# Design review: a nanobody against a Hyphomicrobiales FHA domain-containing protein

The target is an FHA domain-containing protein from Hyphomicrobiales.

Target sequence: MLPHVTLTLARGPDFPDGSVDRGYEIDAPLDADGQLDPALWLEQRVHCRVRRFWLGEPNRDGRLVHRQGGFGGGTWLIDYDDRTTDDDEPGYRLGSHRFIKGEYVSIRDDDTMRTFRVSHVRRS

Starting nanobody, numbered sequentially along the chain: QLQLVESGGGLVQAGGSMRLSCAASGSLIGYIVGWHRQAPGKQRELVAAIYSVIAAYDDSVKGRFTISRDNTKNTVYLQMNSLKVEDTAVYYCARDHYSDLGWDYWGQGTQVTVSS

All structures and binding outcomes here are computed predictions, and none has been measured experimentally.

## 1. I to V at position 32 and D to I at position 100

In the starting binder, I32 of CDR1 rests against target L42 and R45, while D100 of CDR3 makes a backbone hydrogen bond to R45. With both substitutions present, predicted binding appears greatly diminished.

The variant has no reliable bound pose, so its new contacts are unknown. Valine may leave a packing gap, or isoleucine may disturb CDR3, but the effects cannot be separated.

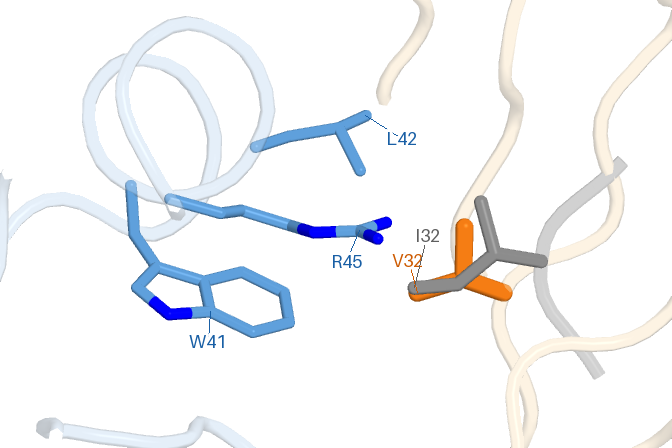
I to V at binder position 32, with the old side chain in gray, the new one in orange, and target W41, L42 and R45 in blue. Only one of the repeated predictions is pictured each time, with dashes for its possible hydrogen bonds; only those that persist from model to model count as bonds in the text.

## 2. I to W at position 32 and D to Y at position 100

The same two binder residues, both in contact with target R45, now become aromatic. This variant gives a large loss of predicted affinity relative to the start.

Again, no dependable complex emerges. Tryptophan could crowd the target helix bearing L42 and R45, although the tyrosine could equally be responsible.

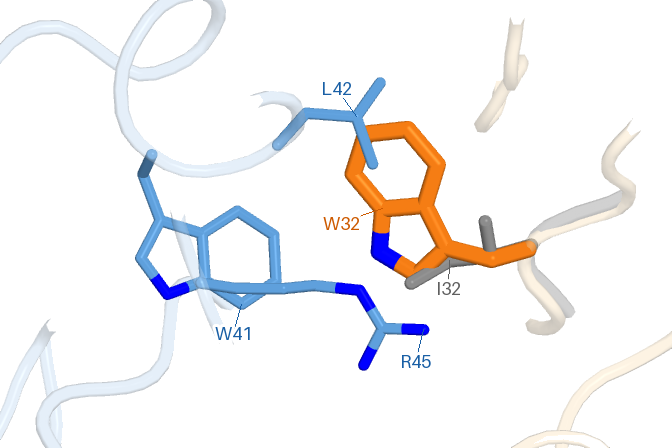
I to W at binder position 32, overlaid on the earlier design's pose, with target W41, L42 and R45.

## 3. D to W at position 96

Binder D96, in CDR3, forms a salt bridge with target R45. In a word, the prediction for tryptophan here is worse, and by a wide margin.

The binder can no longer be placed with confidence. A bulky, neutral indole cannot pair with arginine as a carboxylate does, so lost charge and added size are both plausible causes.

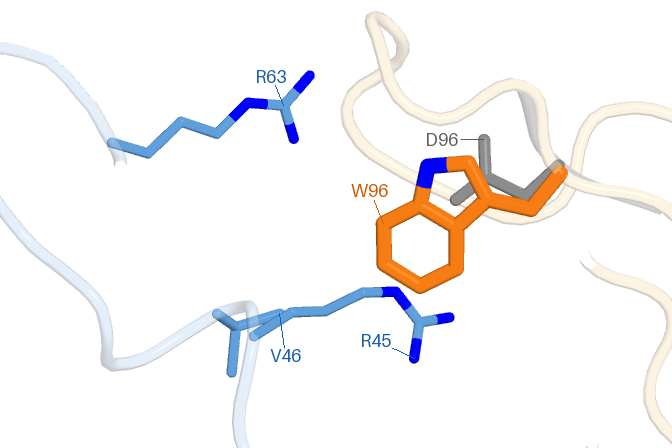
D to W at binder position 96, with target R45, V46 and R63.

## 4. Y to F at position 51

Binder Y51, in CDR2, lies against target W41, L42, H66 and Q68 and hydrogen bonds to the Q68 backbone. In summary, phenylalanine is a major predicted setback.

The resulting pose is uncertain. Since the substitution keeps the ring and removes only the hydroxyl, the hydrogen bond is probably an important anchor.

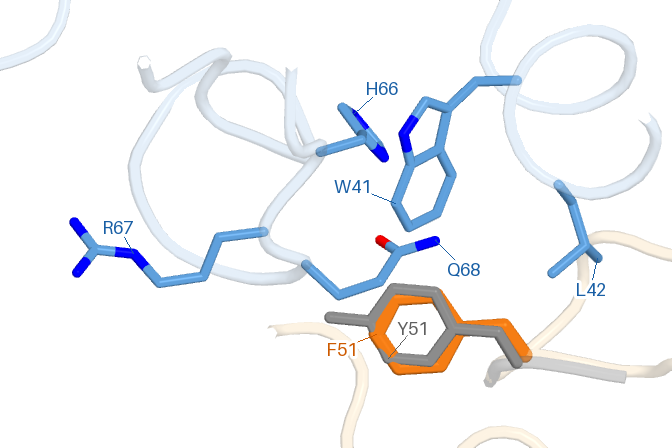
Y to F at binder position 51, with target W41, L42, H66, R67 and Q68.

## 5. S to G at position 99

Binder S99, in CDR3, makes a backbone hydrogen bond to target R63. Putting glycine here is expected to make binding much weaker.

No convincing bound arrangement is found. Glycine can form the same backbone bond, but its flexibility may make the loop less likely to hold the required shape.

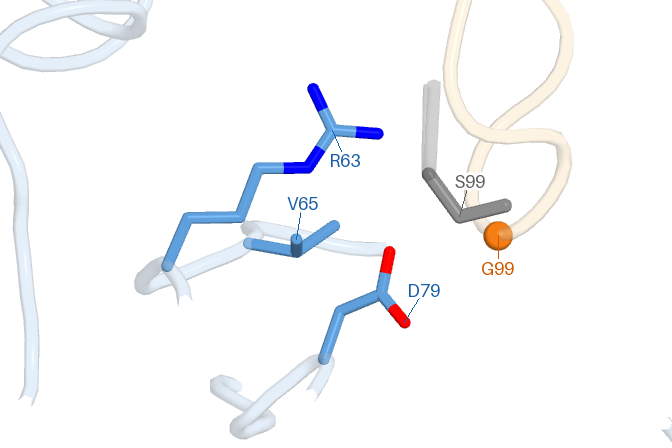
S to G at binder position 99, with target R63, V65 and D79.

## 6. Y to H at position 98 and D to F at position 100

In the binder's CDR3, Y98 leans on target H66 and R67, and D100 has its backbone bond to target R45. Of note, this pair sharply weakens predicted affinity, and the start remains the best design so far.

The complex is too uncertain to read contacts from. Histidine offers less packing surface than tyrosine, and position 100 may tolerate hydrophobic groups poorly, but neither substitution is tested alone.

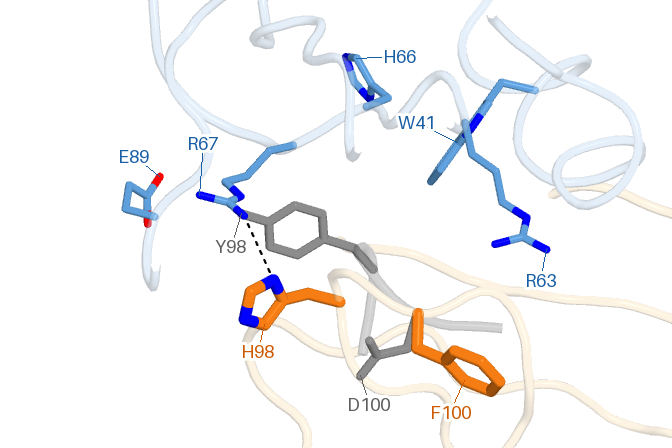
Y to H at binder position 98 and D to F at position 100, with target W41, R63, H66, R67 and E89.

## 7. A to T at position 55

Binder A55, in CDR2, only grazes target A39 and L42. With threonine in its place, modelled binding appears enhanced, and this variant becomes the best design so far.

T55 makes the same marginal contacts, so they do not explain the gain. Its branched side chain might steady the neighbouring binder residues I54 and A56, which sit against the target helix.

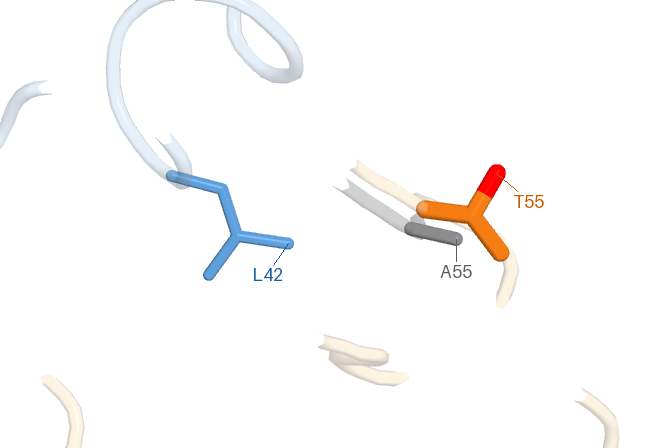
A to T at binder position 55, with target L42.

## 8. I to L at position 32 and S to T at position 99

In the design carrying T55, binder I32 contacts target W41, L42 and R45, and binder S99 keeps its backbone bond to target R63. The double variant shows a steep loss of predicted affinity.

Both substitutions are chemically conservative, yet no trustworthy pose results. Leucine has the volume of isoleucine with different branching, so position 32 may demand a particular shape. This variant alone cannot exclude the threonine as the cause.

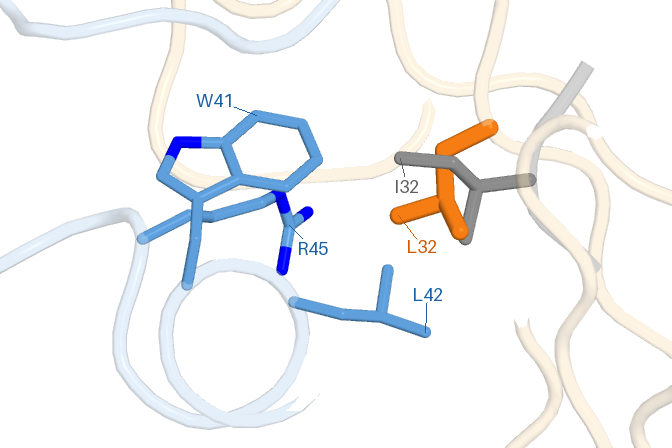
I to L at binder position 32, with target W41, L42 and R45.

## 9. L to Q at position 101

Binder L101, in CDR3, nestles against target R45, V46 and R63. The one-word prediction for glutamine is worse.

Q101 retains contact with R63 but loses R45 and V46. Leucine probably suits the nonpolar surface formed by the valine and the arginines' aliphatic stems, which a polar amide covers less well.

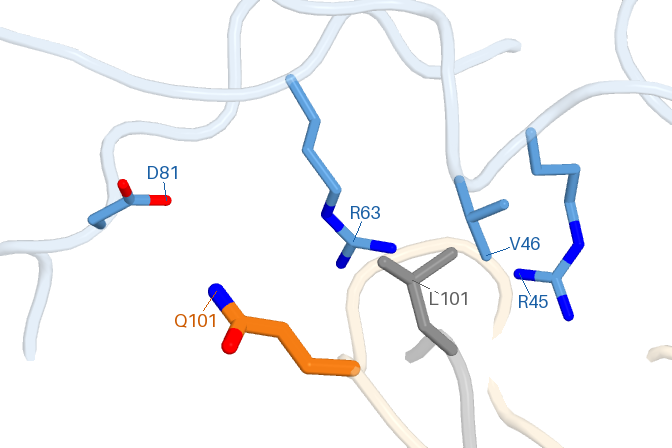
L to Q at binder position 101, with target R45, V46, R63 and D81.

## 10. D to K at position 96

This substitution reverses the charge of binder D96, the salt-bridge partner of target R45. The prediction amounts to a severe setback.

The variant has no well-defined placement on the target. Lysine would be expected to repel the arginine, and together with the tryptophan result this points to a need for negative charge here.

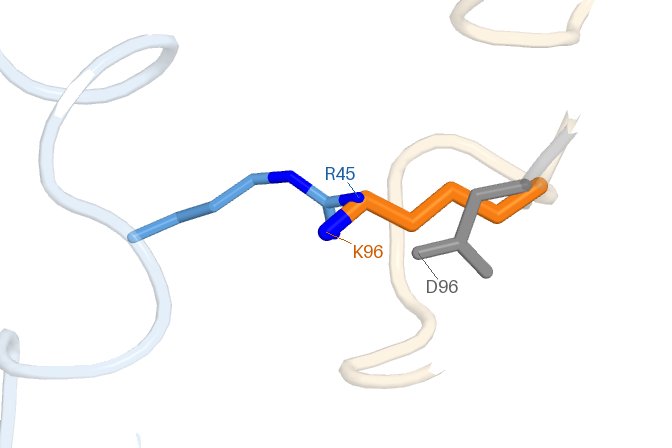
D to K at binder position 96, overlaid on the earlier design's pose, with target R45.

## 11. T to L at position 55 and S to T at position 99

Binder T55 brushes target A39 and L42, while binder S99 has its backbone bond to target R63. Adding these substitutions is expected to make binding tighter, and both are carried forward in the best design so far.

L55 remains peripheral. T99 keeps the backbone bond and gains packing against target D79 and P90, plausibly through its extra methyl group, although either substitution could account for the improvement. Threonine is evidently tolerated at position 99 in this setting, which casts suspicion on L32 in variant 8.

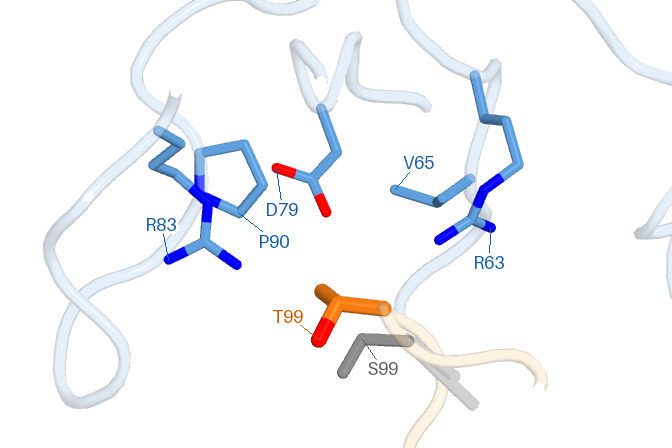
S to T at binder position 99, with target R63, V65, D79, R83 and P90.

## 12. S to L at position 52

Binder S52, in CDR2, sits against Q68 in a target loop. Leucine here weakens predicted affinity and is not kept.

L52 still touches Q68 and gains no other partner, so the contacts give no clear reason. A small polar side chain may suit the neighbouring glutamine better than a larger hydrophobic one.

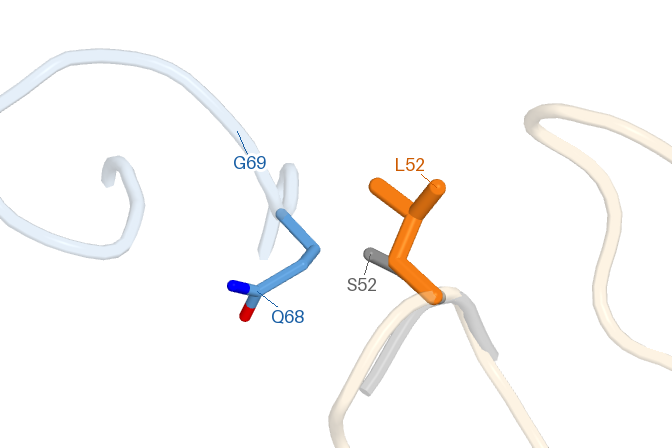
S to L at binder position 52, with target Q68 and G69.

## 13. Y to F at position 51

This substitution returns in the design carrying L55 and T99. Here binder Y51 contacts target W41, L42, R67 and Q68 and hydrogen bonds to the backbones of H66 and Q68. With phenylalanine present, computed binding appears drastically diminished.

As in variant 4, the pose is unresolved. The gains elsewhere do not compensate, which strengthens the inference that the hydroxyl fastens CDR2 to the target backbone.

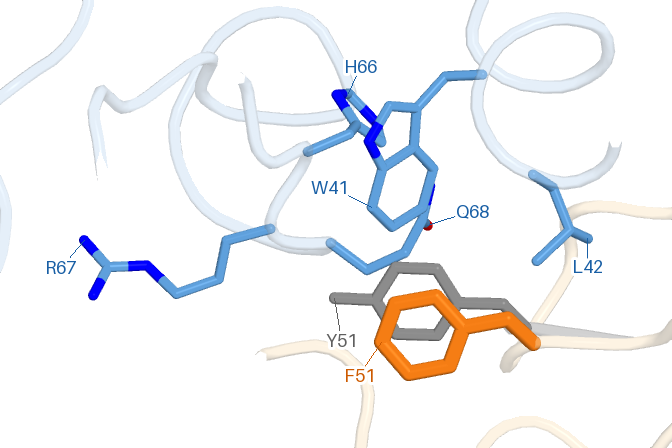
Y to F at binder position 51, with target W41, L42, H66, R67 and Q68.

## 14. Y to W at position 98 and L to Q at position 101

In the best design so far, binder Y98 lies against target V65, R67 and L77, and binder L101 against target R45, V46 and R63. This variant brings a large loss of predicted affinity.

W98 keeps the tyrosine's partners and adds H66, while Q101 again reaches only R63. The glutamine probably contributes, given variant 9. The larger loss here suggests that tryptophan may carry its own cost despite the added contact, although the parent designs differ.

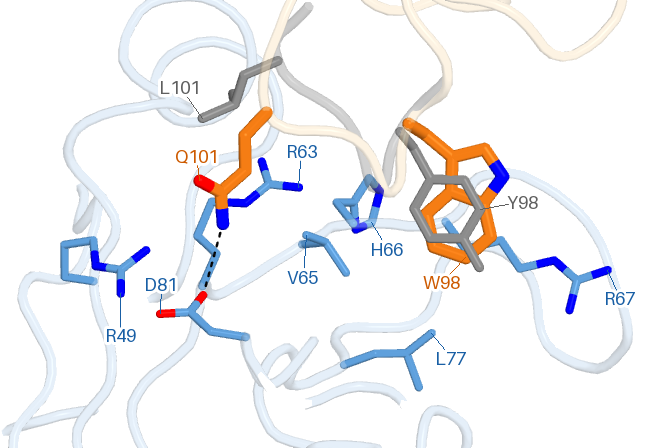
Y to W at binder position 98 and L to Q at position 101, with target residues including R63, V65, H66, R67 and L77.

## 15. D to S at position 100

Binder D100 engages target R45 through a backbone hydrogen bond. Overall, serine is a predicted improvement, and it joins L55 and T99 in the best design so far.

S100 makes the same bond, leaving the gain unexplained by contacts. The carboxylate is apparently dispensable, and a small, neutral, polar residue may be easier to accommodate at the interface. That would also fit the losses with isoleucine, tyrosine and phenylalanine here, though each came with a second substitution.

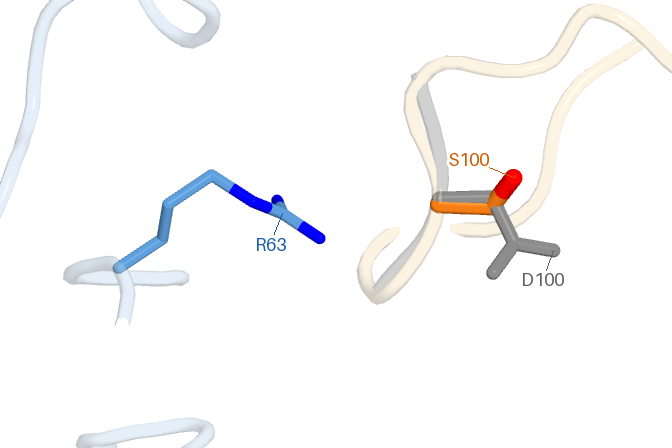
D to S at binder position 100, with target R63.

## 16. D to L at position 96

Binder D96 still pairs with target R45, and leucine offers a similar branched shape without the charge. The substitution greatly weakens predicted affinity, so D96 stays.

L96 hardly reaches R45, and binder L101 loses its packing on that arginine too. Binder D59 also no longer sits near the like-charged target E43, but any relief is insufficient. The salt bridge may both attract R45 and position it for neighbouring contacts, consistent with every replacement tried at position 96.

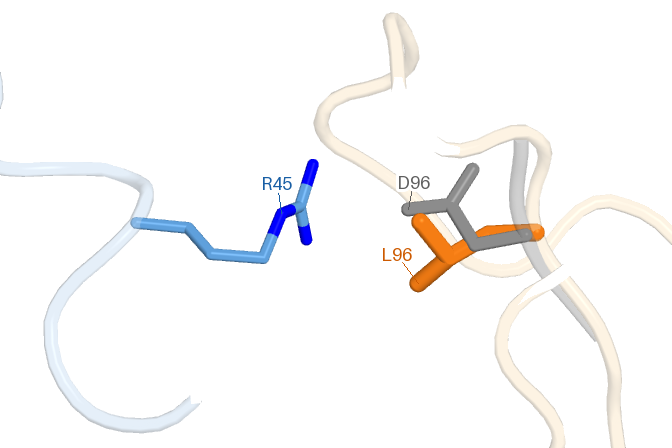
D to L at binder position 96, with target R45.

## The best design overall

Variant 15 is the best overall and is predicted to bind far better than the start, with a confidently modelled interface. It carries A to L at position 55, S to T at position 99 and D to S at position 100.

Final sequence: QLQLVESGGGLVQAGGSMRLSCAASGSLIGYIVGWHRQAPGKQRELVAAIYSVILAYDDSVKGRFTISRDNTKNTVYLQMNSLKVEDTAVYYCARDHYTSLGWDYWGQGTQVTVSS

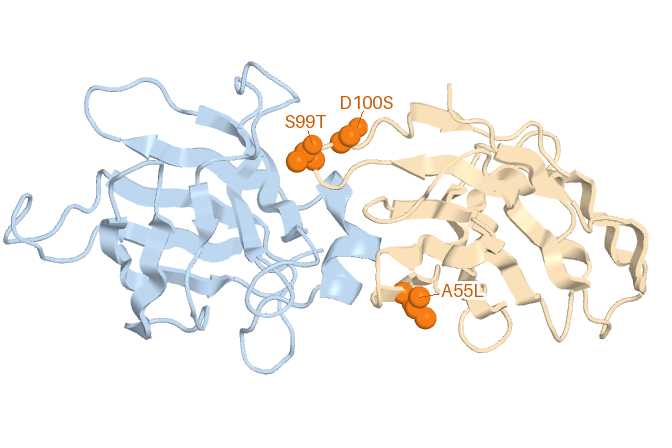
The whole final complex, with the target in pale blue, the binder in pale orange and the side chains that differ from the start as orange spheres.

## What this target wants from a binder

The predictions favor a binder that grips both the target's helical stretch around L42 and R45 and its segment from R63 to Q68. The clearest requirements are binder D96, whose negative charge meets R45, and binder Y51, whose hydroxyl reaches the target backbone.

Around these anchors, the predictions favor aliphatic packing from binder L101 and probably I32, although position 32 is never varied alone. Binder A49, I54 and A56 also cover target L42, and Y98 lies along the target strand. Small polar residues are preferred at positions 52 and 100, and threonine at 99 does well alongside leucine at the peripheral position 55.

The predictions argue against neutralizing or reversing the charge at 96, removing the hydroxyl at 51, and placing glycine at 99, glutamine at 101 or leucine at 52. Substitutions at 32 or 98 and bulky hydrophobic residues at 100 also look unfavorable, on the weaker evidence of paired substitutions.